Antibody Fv variants against an HTH HARE-type domain-containing protein

The binder covered a largely helical surface of its target, an HTH HARE-type domain-containing protein, where exposed methionine and tryptophan side chains lay among charged residues and flanking loops.

Target sequence: MVKSPEPSIEPGIHSSKVTERINATALELLKKHANGLRWSELVSMIMDSDPAFHPKTVNGCVWKLVEKYPDRVYKPSKGIFRLLEYK

Starting Fv: VH: QVQLVQSGAEVKKPGASVKVSCKASGYTSTKAVVHWVRQAPGQGLEWMGRIYLDVGFIKYAPRLQDRVTMTRDTSTSTVYMELSSLRSEDTAVYYCARSEFGPPGELYWGQGTTVTVSS VL: DVVMTQSPLSLPVTLGQPASISCKSSQSLQRFEGGNLLNWFQQRPGQSPRRLIYEASNRASGVPDRFSGSGSGTDFTLKISRVEAEDVGVYYCMQEFQAPLTFGQGTRLEIK

A model of the two together, with the target as the first chain:
């Protein structure tokens, strides 16, 4: 069951919900691309998925993907992201 | 190799619309993005936007977003760009460019479509 | 929008001599792991553009090794070590760091 995210005006909660949506989008895109995606491809697809996303926030989230999901995401080479399930 | 073949040249009056097609042949996959780029006579290149074939996301250049529509037909491996409310400054060669995802991410260009908007 | 500025805009070169084209961006094109999202394109007379260099310094497939790219951040250079007759055309840098993707004005290379 996918819960609908509910945006909030509160500073901390709003920022957290945007980051969650960015990370979810990144994982979905990596799921659809078994051979992985380059940083530029991942960032641009996330940016183009929602006009509310800001470039610096998206870059920051993508930069931290392996740190945040070390059991799901790895980098097969510099600048490439891939799900561990495809390894 | 992928070849991109675009629709033929068009002559239009101001205020009309034009729809340019870009068909991929050879190996075709939805794991790609298609950009549209135009070039006015004697001038440089202007990015118009892109469409992601597998997820359907679209990004338009802000200067054109009110007049441009990009669509895809994955069953025929064809993408379309429609530009409305044409002006004489829209006279240009319109290119599609296809980049396939993943390393190394090859980039293929169509032959270009000349659109002339006569005043 | 990221502004891309090329110099020179016109570049007459003697066959066999080197050529150098500068491209500057109004903001850094470098992402966190050091990649620079800067491309170089060549457009020969009457032809579609073709990519020469991606990520500032990587040659695209089939591009001769006399073409090289360098630079980082906001300053980038395309070099041709020995200009050949087939190199006549217009050269563009382009950033793909953020939409809208933007090109430099172009540098027209001619044999004198």
């Amino acid at each position: 069951m996918v819960k609908s995210p509910e945006p909030s005006i509160e500073p901390g909660i709003h920022s957290s919900k945007v980051t969650e949506r960015i990370n979810a989008t990144a994982l979905e895109l990596l799921k659809k691309h078994a051979n992985g995606l380059r940083w530029s491809e991942l960032v641009s697809m996330i940016m183009d998925s929602d006009p509310a996303f800001h470039p610096k926030t998206v870059n920051g989230c993508v930069w931290k993907l392996v740190e945040k999901y070390p059991d799901r995401v790895y980098k097969p080479s510099k600048g490439i992201f891939r799900l561990l399930e495809y390894k | 190799q992928v070849q991109l073949v675009q629709s033929g040249a068009e002559v239009k009056k101001p205020g009309a619309s034009v729809k340019v097609s870009c068909k991929a042949s050879g190996y075709t996959s939805t794991k790609a993005v298609v950009h549209w780029v135009r070039q006015a006579p004697g001038q440089g290149l202007e990015w118009m936007g892109r469409i992601y074939l597998d997820v359907g996301f679209i990004k338009y250049a802000p200067r054109l977003q009110d007049r441009v529509t990009m669509t895809r037909d994955t069953s025929t491996s064809t993408v379309y760009m429609e530009l409305s409310s044409l002006r004489s400054e829209d006279t240009a060669v319109y290119y599609c460019a296809r980049s396939e995802f993943g390393p190394p991410g090859e980039l293929y260009w169509g032959q270009g479509t000349t659109v002339t908007v006569s005043s | 929008d990221v502004v891309m500025t090329q110099s020179p805009l016109s570049l007459p070169v003697t066959l066999g001599q080197p050529a150098s084209i500068s491209c500057k961006s109004s903001q850094s094109l470098q992402r966190f792991e050091g990649g620079n999202l800067l491309n170089w394109f060549q457009q020969r007379p009457g032809q579609s553009p073709r990519r020469l260099i991606y990520e500032a310094s990587n040659r695209a497939s089939g591009v001769p090794d006399r073409f090289s790219g360098s630079g980082s951040g906001t300053d980038f250079t395309l070099k041709i070590s020995r200009v050949e007759a087939e190199d006549v055309g217009v050269y563009y840098c382009m950033q793909e760091f953020q939409a809208p993707l933007t090109f430099g004005q172009g540098t027209r290379l001619e044999i004198k």

All structures and binding effects here were computed, not measured. Binder residues are marked HC (heavy chain) or LC (light chain), unmarked residues belong to the target, and numbering is sequential along each chain. Each mutant was compared with its parent, the best design up to that point.

Mutant 1. The edits were HC phenylalanine 101 to tryptophan and HC glycine 102 to tyrosine, in CDR-H3. The phenylalanine had rested against His33, Leu37, Glu41 and Met45, while the glycine backbone hydrogen-bonded to Glu41. Computed binding went down sharply. No reliable pose emerged, perhaps because the larger rings crowded the site.

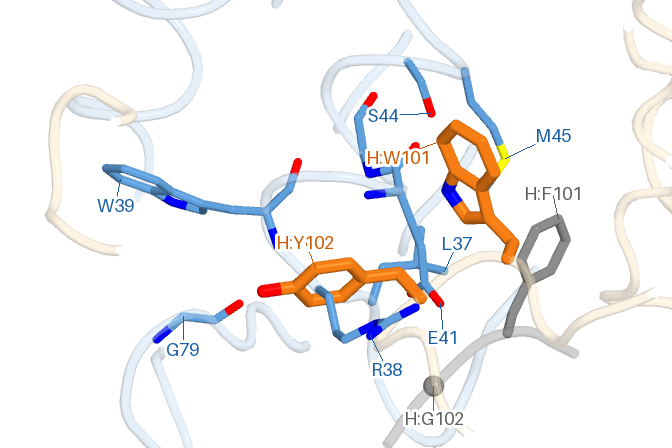
HC Phe101 to tryptophan and HC Gly102 to tyrosine, overlaid on the parent's pose near Leu37, Glu41 and Met45, with old side chains gray, new ones orange and target residues blue. Only one of the repeated predictions is pictured each time, with dashes for its possible hydrogen bonds; the text counts only contacts that most of the models share.

Mutant 2. HC proline 103 to threonine, in CDR-H3, came with LC glycine 35 to isoleucine, in CDR-L1. The proline had grazed Ile80, and the glycine had no stable contact. This mutant scored above the parent and replaced it. LC Ile35 lay against Lys78, LC Glu33 gained a hydrogen bond to the Gly79 backbone, and HC Val55 met Met45. Since HC Thr103 found no steady partner, the isoleucine may have helped by anchoring its loop, but neither edit was tested alone.

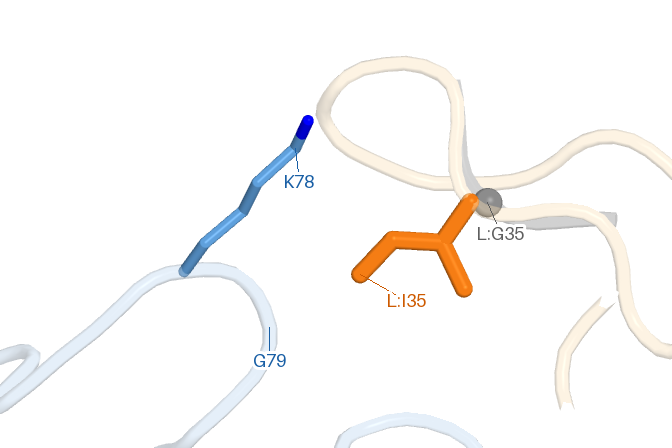
LC Gly35 to isoleucine, beside Lys78 and Gly79.

Mutant 3. HC aspartate 54 to histidine altered a CDR-H2 residue that had hydrogen-bonded to His33. The edit was predicted to be very harmful. The complex could not be modelled confidently, suggesting that a bulkier, mostly neutral ring was a poor substitute for the short carboxylate.

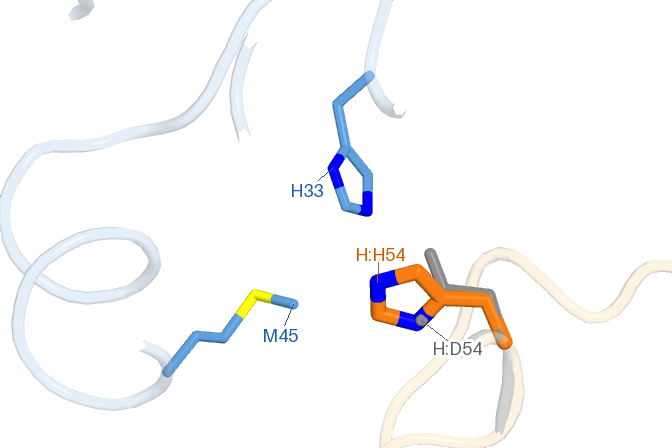
HC Asp54 to histidine, overlaid on the parent's pose near His33 and Met45.

Mutant 4. HC phenylalanine 57 to asparagine removed a CDR-H2 ring that had covered Met45, Asp48 and Ser49. The mutant scored far below the parent. Its pose was uncertain, and a small amide probably could not replace that broad nonpolar contact.

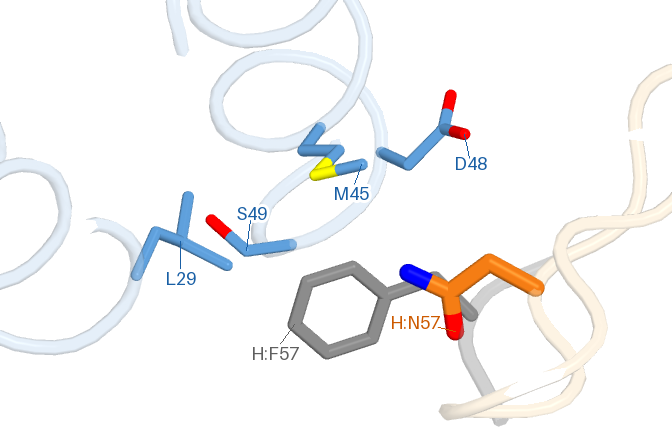
HC Phe57 to asparagine, near Met45, Asp48 and Ser49.

Mutant 5. HC valine 55 to leucine was paired with LC glutamate 33 to tryptophan. The valine had touched Met45, while the glutamate formed a salt bridge with Lys75 and hydrogen bonds with Lys78 and Gly79. Together they were predicted to diminish binding greatly. No dependable pose remained, with the lost charge pair one possible cause.

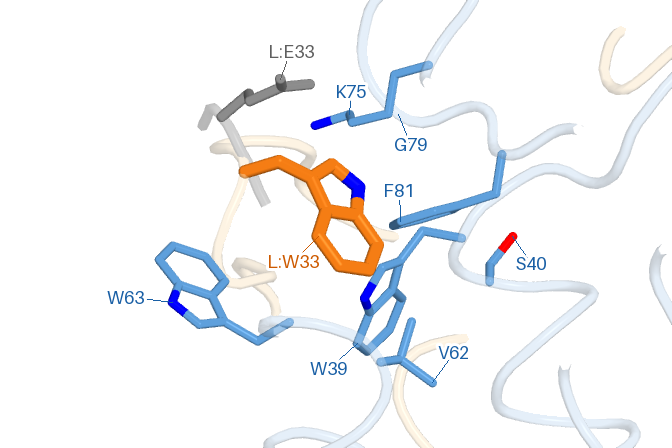
LC Glu33 to tryptophan, overlaid on the parent's pose near Trp39, Trp63 and Lys75.

Mutant 6. HC tyrosine 52 to tryptophan accompanied HC phenylalanine 57 to glutamine. Both old rings had contacted Met45 and Asp48, and the tyrosine had hydrogen-bonded to Ser44 and Asp48. Computed binding went down. HC Trp52 kept the Asp48 bond, but HC Gln57 touched only Ser49. Reduced cover of the helix may have outweighed new CDR-L1 contacts with Ser4, Pro5 and Pro7.

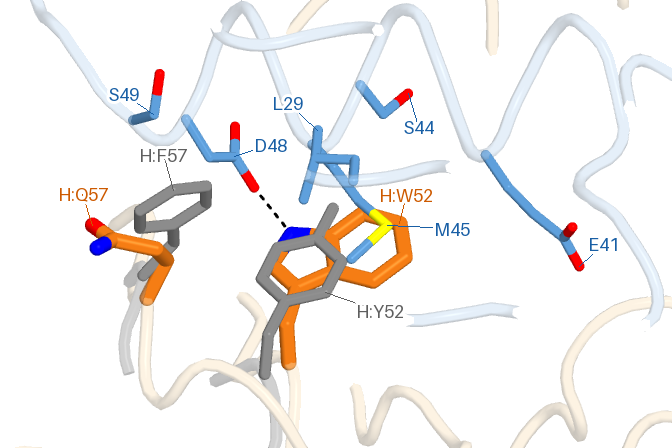
HC Tyr52 to tryptophan and HC Phe57 to glutamine, along Ser44, Met45, Asp48 and Ser49.

Mutant 7. HC aspartate 54 to tryptophan and LC glutamate 55 to arginine replaced, respectively, the hydrogen-bond partner of His33 and the CDR-L2 salt-bridge partner of Arg38. The pair scored far below the parent. No pose was convincing; bulk beside His33 or repulsion from Arg38 could have been responsible.

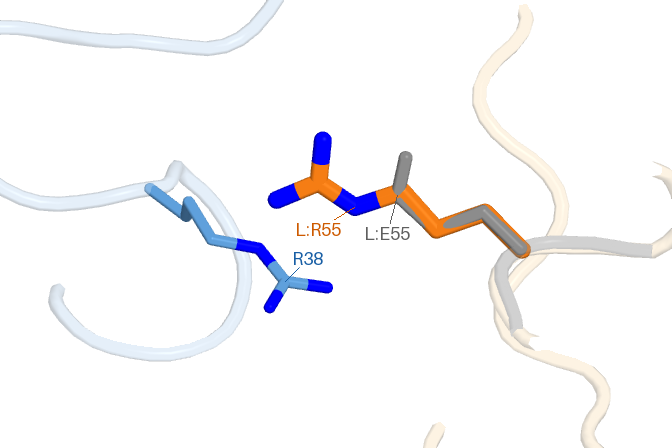
LC Glu55 to arginine, overlaid on the parent's pose beside Arg38.

Mutant 8. The edits were HC arginine 50 to lysine, in CDR-H2, and LC tyrosine 54 to histidine, in the framework. The arginine had formed a salt bridge with Asp48, and the tyrosine had brushed Arg38. Computed binding fell steeply. The Fv had no reliable placement, so positive charge alone may not have replaced arginine's reach, although the framework edit could also have mattered.

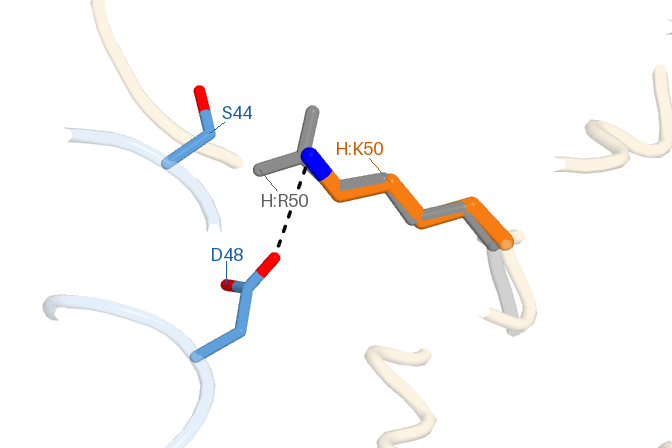
HC Arg50 to lysine, near Ser44 and Asp48.

Mutant 9. LC arginine 31 to tyrosine, in CDR-L1, joined LC glutamate 55 to leucine. The arginine had leaned on Trp39, and the glutamate had paired with Arg38. The combination was predicted to be very harmful. It gave no trustworthy pose, possibly because leucine could not form the salt bridge.

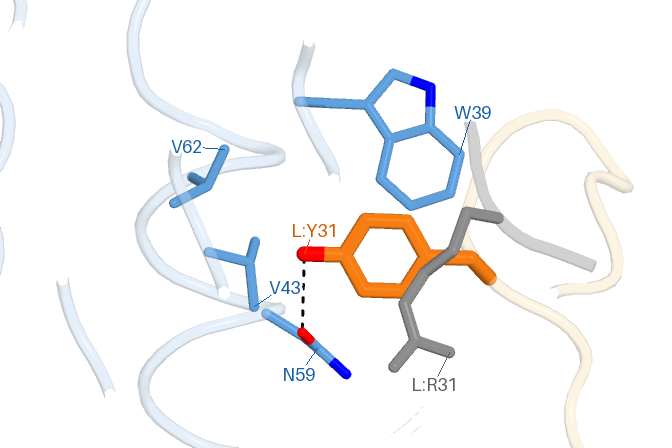
LC Arg31 to tyrosine, near Trp39 and Asn59.

Mutant 10. HC tyrosine 52 to leucine came with LC arginine 31 to leucine. The tyrosine had engaged Ser44, Met45 and Asp48, and the arginine Trp39. This mutant scored below the parent. The leucines kept the Met45 and Trp39 contacts, and HC Arg50 bonded to Ser44, but the tyrosine's hydrogen bonds and several contacts elsewhere vanished, which may explain the decline.

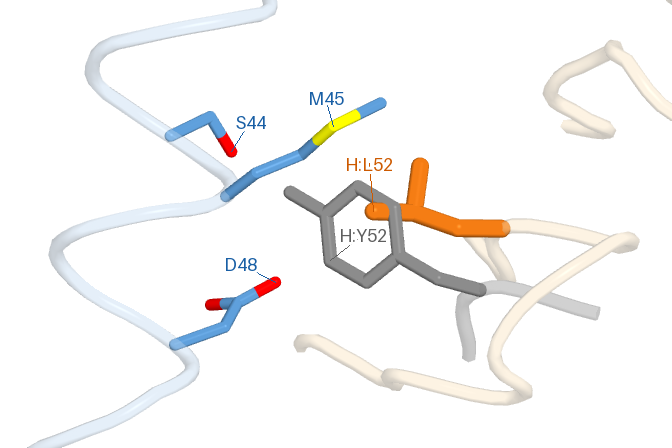
HC Tyr52 to leucine, beside Ser44, Met45 and Asp48.

Mutant 11. HC phenylalanine 101 to glycine was combined with LC leucine 37 to phenylalanine. The old ring had filled the patch between His33 and Met45, while the CDR-L1 leucine touched Trp39 and Ser40. Computed binding dropped greatly. The pose became uncertain, perhaps because one site was emptied and the other crowded.

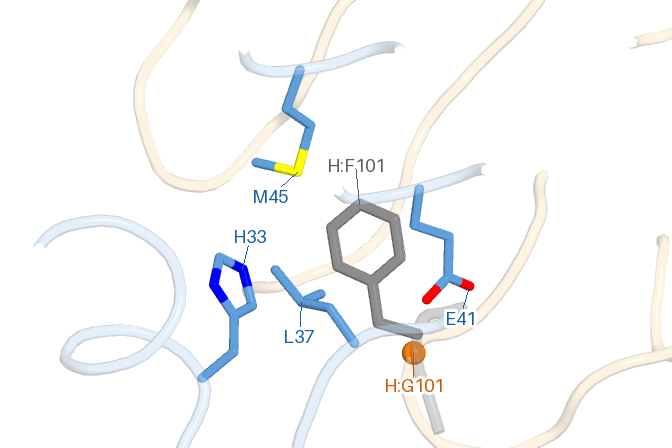
HC Phe101 to glycine, overlaid on the parent's pose near His33, Leu37, Glu41 and Met45.

Mutant 12. HC isoleucine 58 to alanine and HC glycine 102 to tyrosine changed residues that had only skimmed Asp48 and Glu41, respectively, in this parent. The edits were predicted to diminish binding substantially. HC Tyr102 reached Asn35, while HC Tyr52 lost Asp48 and settled against Ser44, suggesting a shifted interface.

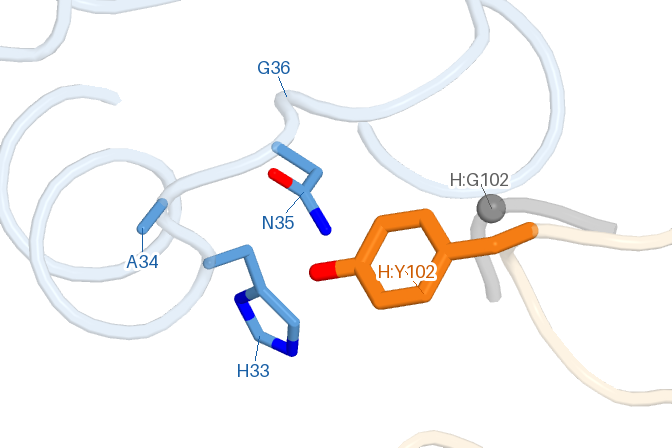
HC Gly102 to tyrosine, near His33 and Asn35.

Mutant 13. HC aspartate 54 to isoleucine and LC glutamate 33 to glutamine neutralized the partners of His33 and Lys75, respectively. The mutant scored far below the parent. No credible pose was found; either the lost hydrogen bond or the lost salt bridge could have been the cause.

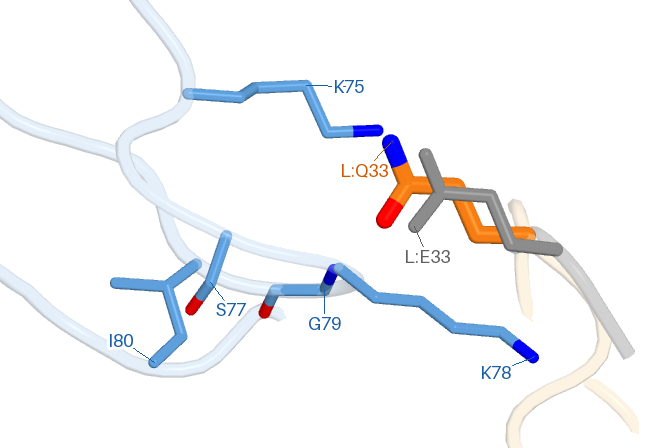
LC Glu33 to glutamine, overlaid on the parent's pose near Lys75, Lys78 and Gly79.

Mutant 14. HC phenylalanine 57 to glutamine accompanied LC arginine 31 to asparagine. The ring had covered Met45, Asp48 and Ser49, and the arginine had touched Trp39. Computed binding went far down. LC Asn31 retained Trp39, but HC Gln57 made only glancing contacts, HC Tyr52 left Asp48 and HC Val55 left Met45, pointing to a loosened CDR-H2.

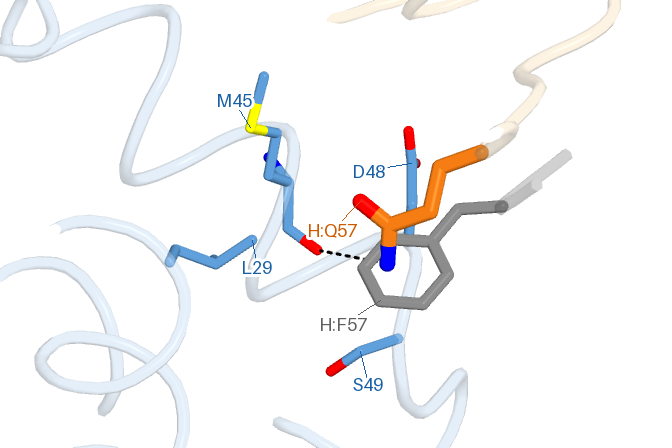
HC Phe57 to glutamine, near Leu29, Met45, Asp48 and Ser49.

Mutant 15. HC phenylalanine 57 to arginine put a positive charge where the ring had met Met45, Asp48 and Ser49. It was predicted to be very harmful. No reliable complex resulted, suggesting that this position needed nonpolar packing more than a counter-charge for Asp48.

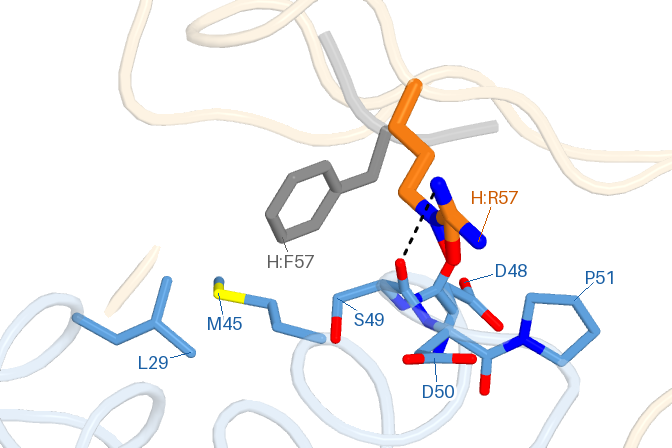
HC Phe57 to arginine, near Met45, Asp48 and Asp50.

Mutant 16. HC phenylalanine 101 to leucine shrank the side chain lying against His33, Leu37, Glu41 and Met45. Computed binding went up, and this mutant became the parent. Leucine kept the same partners and perhaps fitted more easily. The contacts did not explain the gain, however: HC Tyr52 lost Asp48, HC Val55 lost Met45, and LC Arg51 approached the similarly charged Arg38.

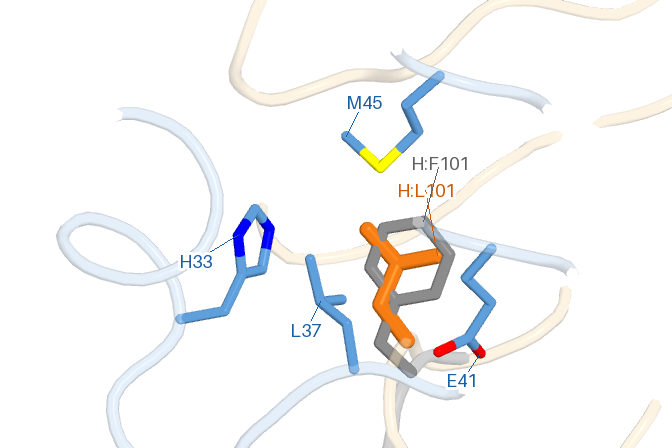
HC Phe101 to leucine, among His33, Leu37, Glu41 and Met45.

Mutant 17. HC proline 104 to isoleucine, in CDR-H3, was paired with LC arginine 31 to glutamate. The proline had touched Arg38, while the arginine in this parent lay against and hydrogen-bonded to Asn59. The pair was predicted to boost binding greatly and was carried forward. HC Ile104 kept Arg38, LC Glu31 and LC Phe97 met Trp39, and LC Arg51 no longer sat near Arg38. Better packing and less repulsion were plausible reasons, though neither edit was isolated.

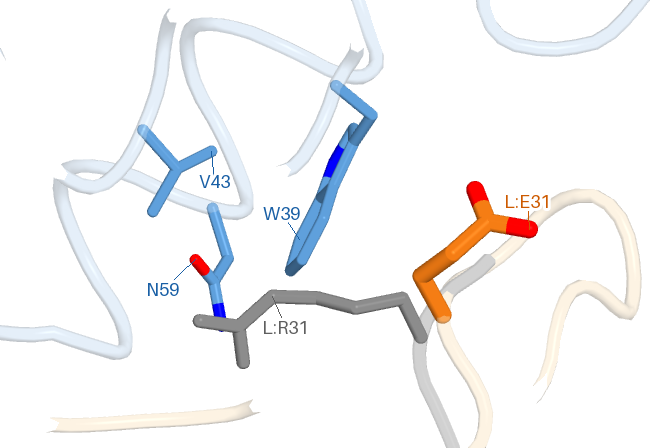
LC Arg31 to glutamate, near Trp39, Val43 and Asn59.

Mutant 18. LC glutamate 31 to tyrosine and LC glutamate 55 to tryptophan replaced a Trp39 contact and the Arg38 salt-bridge partner, respectively. The mutant scored below the parent. LC Tyr31 contacted Trp39 and Ser40, but LC Trp55 only brushed Arg38, Lys78 and Gly79. Losing the salt bridge, along with the HC Tyr52 bond to Ser44, probably outweighed the new contacts.

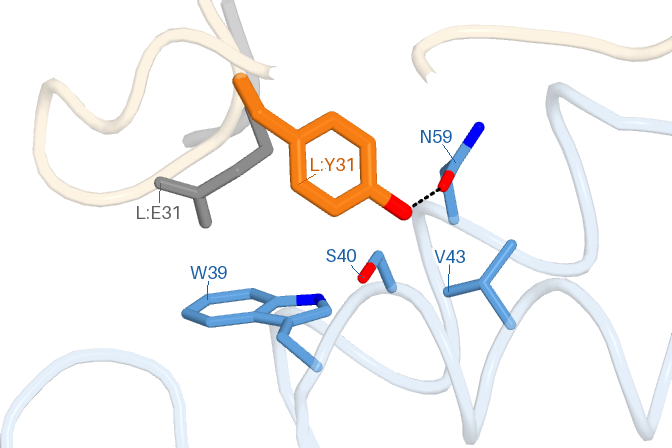
LC Glu31 to tyrosine, beside Trp39 and Ser40.

Mutant 17 was the best overall, scoring far above the start with a confidently modelled interface. It carried HC Leu101, HC Thr103, HC Ile104, LC Glu31 and LC Ile35.

Final Fv: VH: QVQLVQSGAEVKKPGASVKVSCKASGYTSTKAVVHWVRQAPGQGLEWMGRIYLDVGFIKYAPRLQDRVTMTRDTSTSTVYMELSSLRSEDTAVYYCARSELGTIGELYWGQGTTVTVSS VL: DVVMTQSPLSLPVTLGQPASISCKSSQSLQEFEGINLLNWFQQRPGQSPRRLIYEASNRASGVPDRFSGSGSGTDFTLKISRVEAEDVGVYYCMQEFQAPLTFGQGTRLEIK

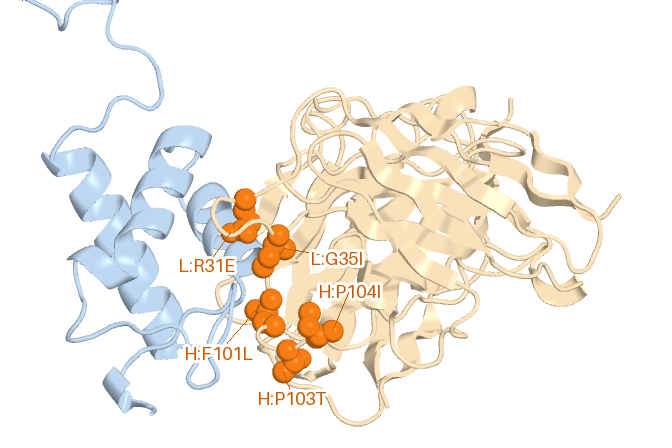
The final complex, with the target pale blue, the binder pale orange and side chains differing from the start as orange spheres.

Around Met45, the predictions favored nonpolar packing bordered by polar contacts. Single edits gave the clearest evidence: phenylalanine over asparagine or arginine at HC 57, leucine over phenylalanine at HC 101, and aspartate over histidine at HC 54, facing His33. Paired edits supported, less directly, HC Arg50 against Asp48, HC Tyr52 against Ser44 and Met45, and a small HC Gly102 beside Glu41.

At the target's basic residues, the predictions favored acidic partners, LC Glu33 for Lys75 and LC Glu55 for Arg38, with aliphatic packing from LC Ile35 on Lys78 and HC Ile104 on Arg38. In the best model, LC Glu31, LC Phe32, LC Leu37 and LC Phe97 surrounded Trp39. The predictions argued against removing those charge pairs, making HC 57 polar, emptying HC 101 or placing a large ring at HC 102.